Student: The target is a beta family protein from Gammaproteobacteria: MSQHQYYPQLKWKPAEYESLMLLDQTTLSGFTPIITIPDIDWDYENECYKKSLSSYLSDFGINLAASWKANRPVLLDVKYLDKHGSSRHHPLDMCIQDARVNGKEIIPVVSPAYSQTIYMLFNAT

The starting minibinder is: QLPFDFSAEKEPVIIEVFDEEDNLIKEIEGVFFKSKDYTILYIEDWDDELSANPNITKIKKKLQ

Tutor: All structures and changes in binding here are predicted, not measured.

Student: Binder Gln1 makes no steady contact, Asp47 grazes target Lys79, and Leu50 and Ile59 hydrogen-bond through their backbones to target Gln9 and Gln5. Does Q1E/D47E/L50T/I59V leave affinity intact?

Tutor: No, predicted affinity drops. Val59 keeps its contacts, but Thr50 loses the Gln9 bond, which may contribute.

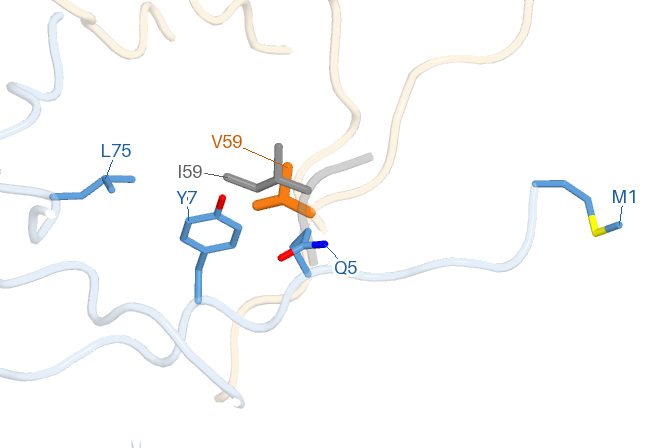
I59V beside target Gln5 and Tyr7, with the old side chain gray, the new orange and target residues blue. The close-ups each come from a single predicted structure, whose polar contacts are dashed; the discussion ignores those that don't recur across predictions.

Student: Q1H/F32L/T39E/L50Q also changes Phe32 and Thr39, which rest on target Met1 and Ile107. Does it reduce affinity?

Tutor: Yes, modelled affinity decreases. Leu32 leaves Met1, Gln50 loses Gln9, and Glu39 puts charge against nonpolar Ile107; any could matter.

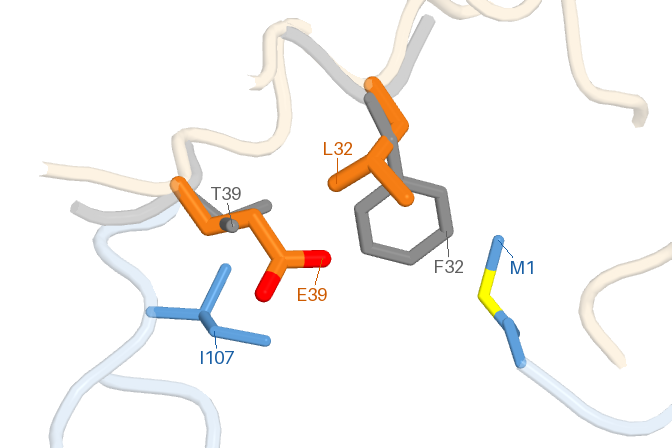
T39E and F32L with target Met1 and Ile107.

Student: Binder Ile40 lies against target Pro108 and Phe122. Is I40D/D47E a weaker or stronger partner?

Tutor: Far weaker, by prediction, with no reliable bound arrangement. Burying a carboxylate in that hydrophobic patch is the likeliest cause.

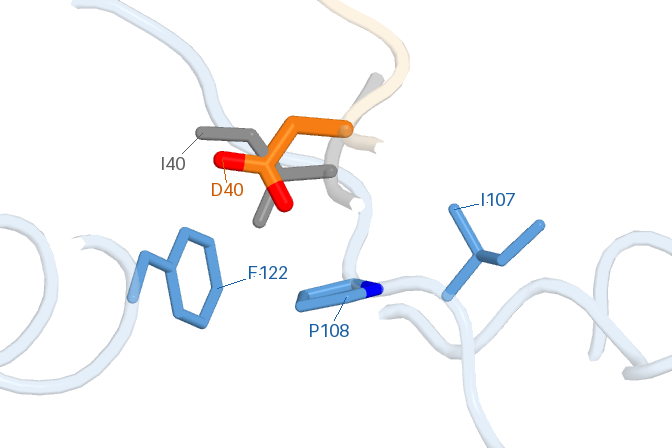
I40D with target Pro108 and Phe122.

Student: Binder Val13 only brushes target Met1. True or false: V13D would favor binding.

Tutor: False; it is predicted to disfavor it. Asp13 has no steady contact, and binder Tyr38 loses its bond to target Phe122. Aspartate may unsettle the binder's strand.

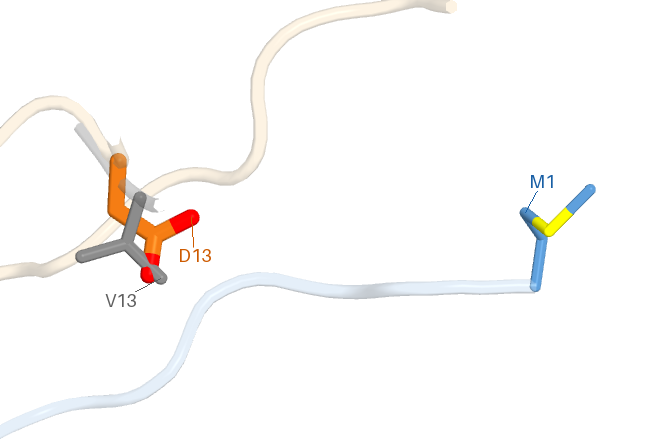
V13D near target Met1.

Student: Binder Lys34 grazes target Met1, while Thr57 pairs backbones with target Tyr7 and touches Ile34. Does K34T/T57L preserve affinity?

Tutor: Predicted affinity actually increases, making this the incumbent. Thr34 makes no steady contact. Leu57 keeps the pairing and packs against target Gln9 and Ile34, plausibly covering that nonpolar spot better.

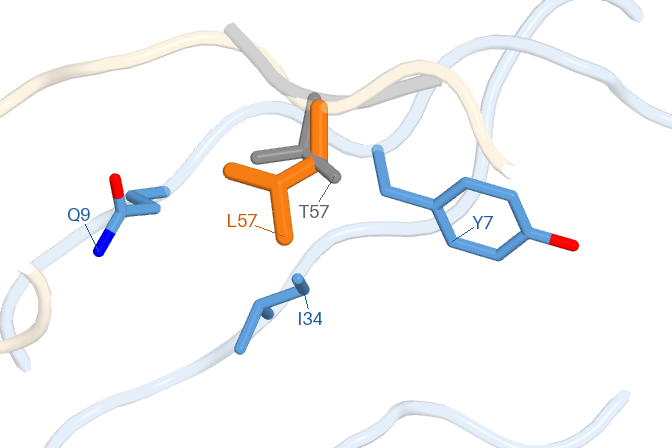
T57L with target Tyr7, Gln9 and Ile34.

Student: Binder Glu9 has no lasting target contact. Does E9K reduce affinity?

Tutor: No, computed affinity seems steady, and the incumbent stays. Lys9 is equally uninvolved, so charge here probably matters little.

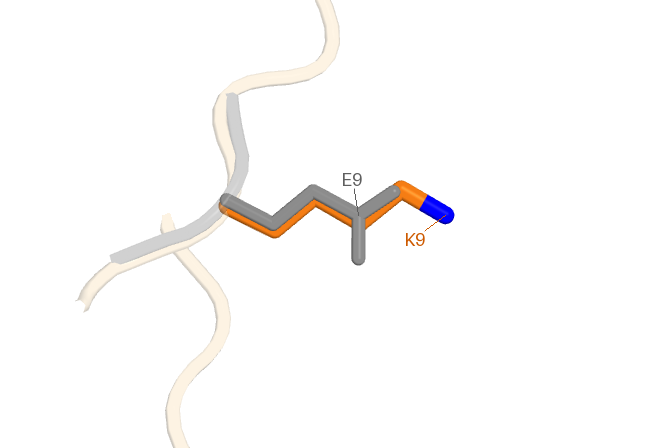
E9K, with no target residue close enough to draw.

Student: Binder Ser51, in the helix, hydrogen-bonds to target Tyr80. Is S51R weaker or stronger?

Tutor: Stronger, the predictions say, and it is carried forward. Arg51 forms a salt bridge with target Asp77 and packs against Thr36, Lys79 and Tyr80. Its reach and charge apparently outweigh the lost bridge from binder Asp48 to Lys79.

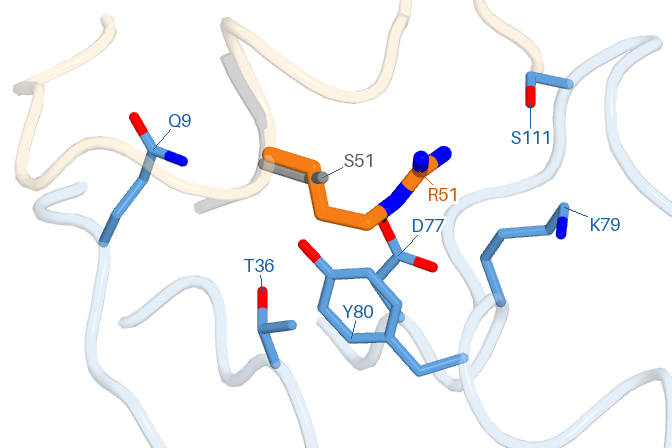
S51R with target Thr36, Asp77, Lys79 and Tyr80.

Student: Binder Asp37 bonds through its backbone to target Arg100. True or false: D37K would favor binding over the incumbent.

Tutor: False; predicted binding is essentially unaffected, so Asp37 stays. Lysine keeps the bond, presumably because it needs no particular side chain.

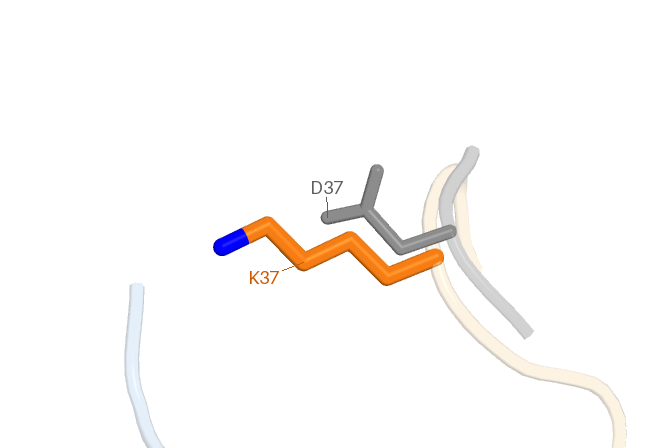
D37K, with no target residue near enough to show.

Student: Binder Ala8, Ser35 and Lys60 lack steady contacts, while Ile40 sits on target Pro108 and Phe122. Does affinity survive A8F/S35N/I40V/K60R?

Tutor: It rises in the model, giving a new incumbent. Phe8 packs against Phe122, Asn35 grazes it, Val40 adds target Val110, and Arg60 remains free. Better hydrophobic coverage may explain it, though no mutation is tested alone.

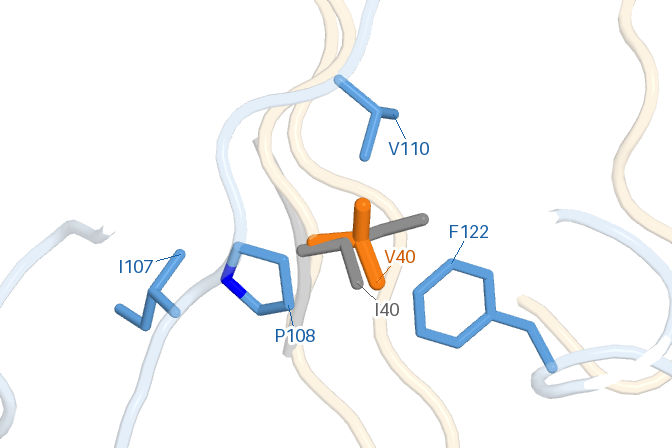
I40V with target Pro108, Val110 and Phe122.

Student: Binder Asp5 bonds to target Asn123, Arg51 bridges to Asp77, and Ile56 and Leu57 line the target's Tyr6 to Gln9 stretch. Does D5P/R51A/I56L/L57I lower affinity?

Tutor: Yes, predicted affinity falls. Leu56 and Ile57 keep their contacts, but Pro5 loses the hydrogen bond and Ala51 the bridge, the likelier costs.

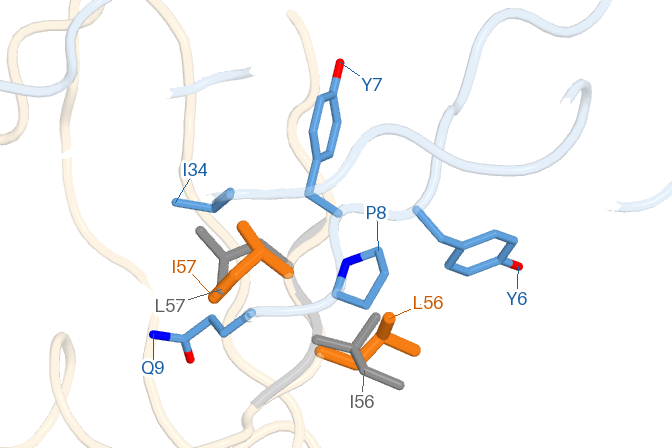
L57I and I56L with target Tyr6, Tyr7, Pro8, Gln9 and Ile34.

Student: Does R51Y, replacing only that bridging arginine, make a weaker or stronger partner?

Tutor: Weaker, as modelled. Tyr51 packs against the same target residues but offers Asp77 only a neutral hydrogen bond, suggesting that bulk cannot replace charge.

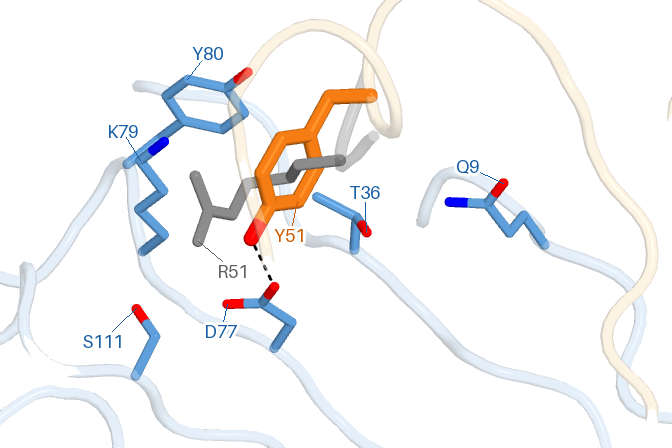
R51Y with target Thr36, Asp77, Lys79 and Tyr80.

Student: Binder Asn53 makes a backbone bond to target Gln9, which Pro54 brushes. True or false: N53R/P54A would favor binding.

Tutor: False; computed binding hardly changes, and the incumbent stands. Arg53 loses the Gln9 bond while Ala54 gains one, perhaps an even trade.

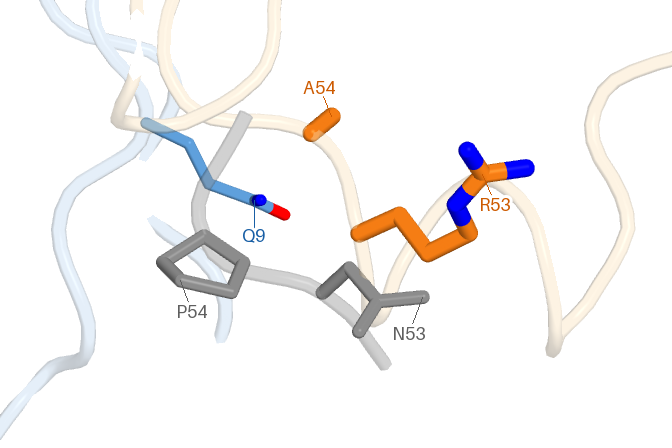
P54A and N53R near target Gln9, with the old binder laid onto the new pose.

Student: Binder Phe8 and Val40 cover target Phe122, Leu57 touches Ile34, and Lys58 touches Tyr6. Does F8I/V40A/L57F/K58R leave affinity intact?

Tutor: No, predicted affinity drops sharply. Phe57 and Arg58 keep their contacts, but Ile8 leaves Phe122, Ala40 loses target Val110, and bonds to target Asn123 vanish. Thinner hydrophobic packing is a plausible cause.

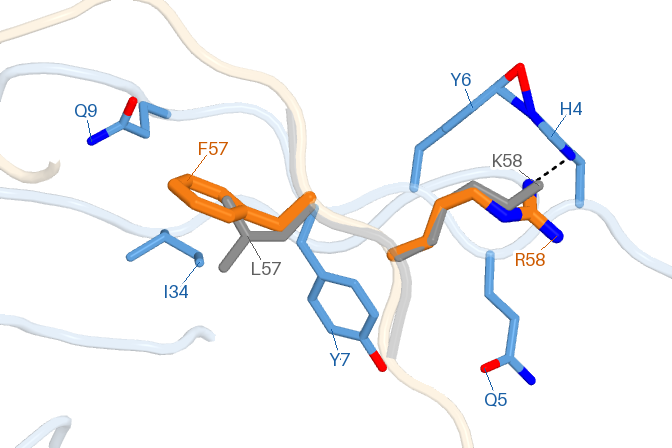
L57F and K58R with target Tyr6, Tyr7, Gln9 and Ile34.

Student: Binder Thr39 rests on target Ile107. Does T39Y reduce affinity?

Tutor: Yes, in the model. Tyr39 still touches Ile107, while binder Glu44 and Trp46 slip off target Pro112 and Val109. The contacts do not show why.

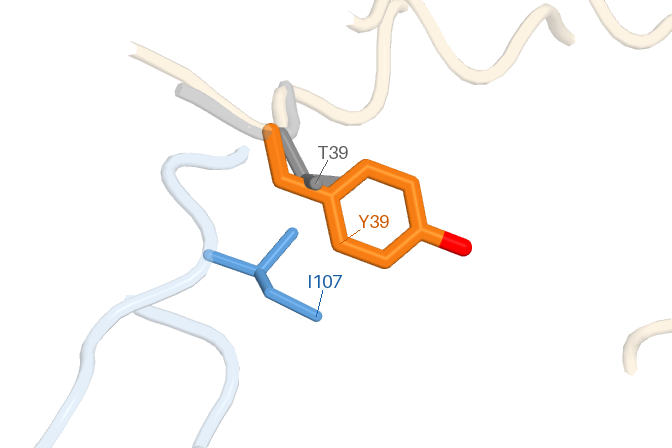
T39Y beside target Ile107.

Student: T39L/V40M/Y42H/N55T changes Thr39 and Val40 again, plus Tyr42, which spans target Val110 to Pro112 and Tyr119, and Asn55, paired with target Gln9. Weaker or stronger?

Tutor: Much weaker, by prediction. Leu39, Met40 and Thr55 keep their partners, but His42 loses Tyr119, and bonds to target Asn123 and Arg100 disappear. The central strand may sit less well.

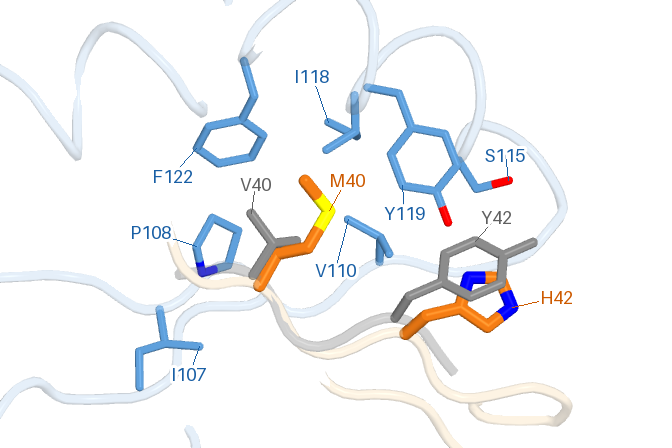
V40M and Y42H with target Pro108, Val110, Tyr119 and Phe122.

Student: Binder Asn35 and Val40 meet target Phe122, Arg51 bridges to Asp77, and Leu57 covers Ile34. True or false: N35G/V40I/R51K/L57D would favor binding.

Tutor: False; it is expected to disfavor binding strongly. Gly35 loses contact, while Ile40 packs as before. Lys51 keeps the bridge but nears positive target Lys79, and Asp57, though bonding to target Gln9, puts charge against Ile34. Both placements look costly.

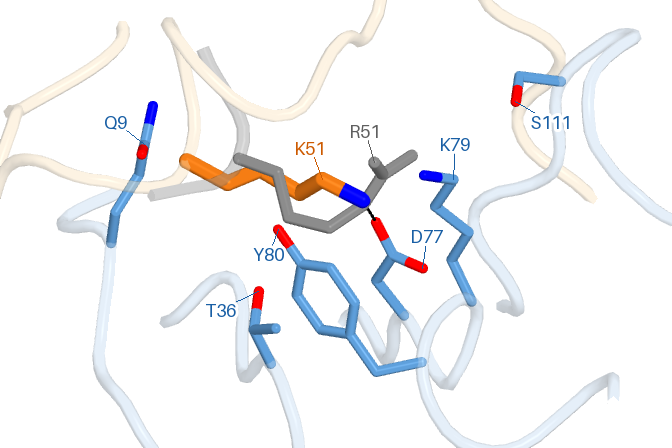
R51K with target Asp77, Lys79 and Tyr80.

Student: Does R51K/K58E, changing that arginine and the lysine resting on target Tyr6, preserve affinity?

Tutor: No, modelled affinity declines, although Glu58 keeps Tyr6 and bonds to target His4. Lys51 again bridges to Asp77, but lacks arginine's broad packing and approaches Lys79, possibly repelling it.

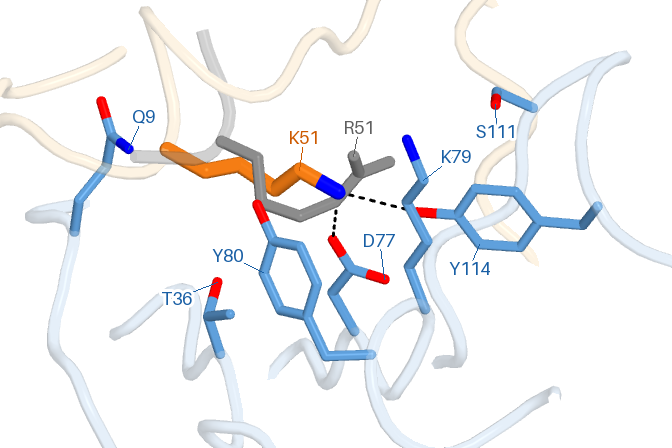
R51K with target Asp77, Lys79 and Tyr114.

Student: Binder Asp5 holds target Asn123, while Asn55, Ile56 and Ile59 follow the target's Tyr6 to Gln9 stretch. Does D5Q/N55S/I56L/I59L reduce affinity?

Tutor: Yes, computed affinity decreases. Ser55, Leu56 and Leu59 stay engaged, but Gln5 releases Asn123 and binder Leu57 leaves Gln9, which may account for it.

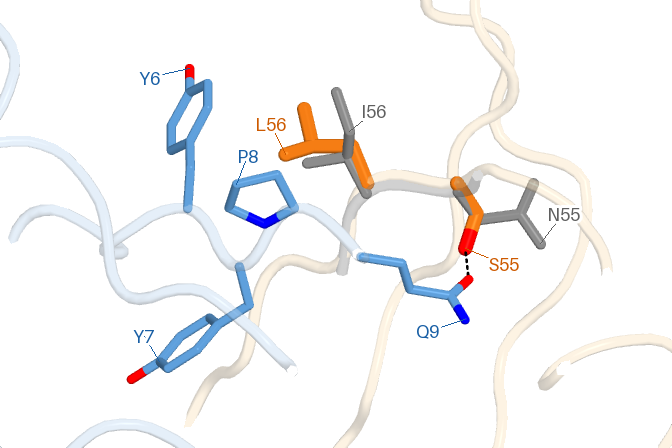
I56L and N55S with target Tyr6, Tyr7, Pro8 and Gln9.

Student: Binder Phe8 touches target Phe122, Tyr42 reaches Tyr119, Ile43 rests on Val109, and Arg51 bridges to Asp77. Is F8A/Y42L/I43F/R51M weaker or stronger?

Tutor: Far weaker, the predictions indicate. Phe43 spreads onto target Val110 and Ser111, but Ala8 loses Phe122, Leu42 loses Tyr119, and Met51 cannot form the bridge. These losses probably add up.

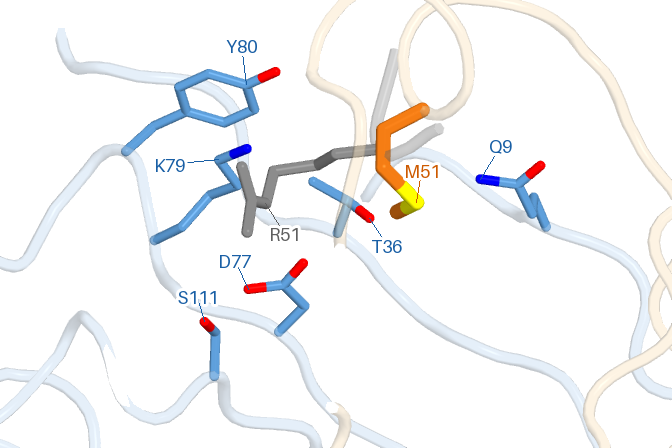
R51M with target Gln9, Thr36 and Asp77.

Student: Which design is best overall?

Tutor: The mutant carrying A8F/K34T/S35N/I40V/S51R/T57L/K60R, with a confidently modelled interface and far better predicted binding than the start: QLPFDFSFEKEPVIIEVFDEEDNLIKEIEGVFFTNKDYTVLYIEDWDDELRANPNILKIRKKLQ

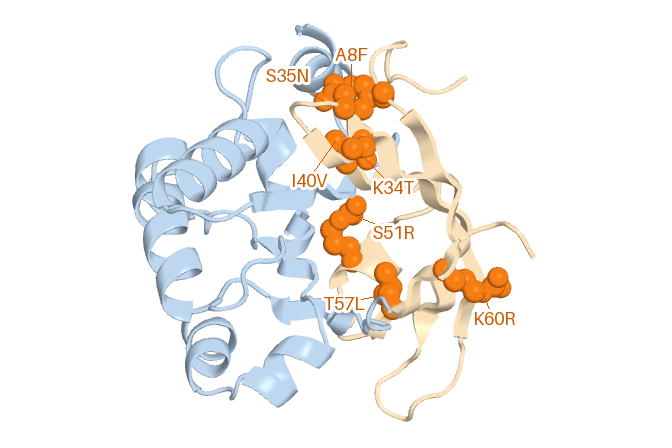
The final complex, with the target pale blue, the binder pale orange and side chains that differ from the start as orange spheres.

Student: What does this target want from a binder?

Tutor: The predictions favor backbone pairing along two target stretches: binder Leu41 and Ile43 with Pro108 and Val110, and binder Asn55 and Leu57 with Gln9 and Tyr7.

Around that frame, they favor hydrophobic side chains: valine or isoleucine at binder position 40 and phenylalanine at 8 against target Phe122, tyrosine at 42 reaching Tyr119, and leucine at 57 against Ile34. Most of that evidence comes from combined mutations. The clearest single gain is arginine at 51, which joins a salt bridge to target Asp77 with broad packing. Binder Thr39 and Asp5 seem worth keeping, while positions 9 and 37 tolerate charge reversal.

They disfavor aspartate at binder positions 13, 40 and 57, a bulky ring at 39, and any replacement tried for Arg51, even lysine.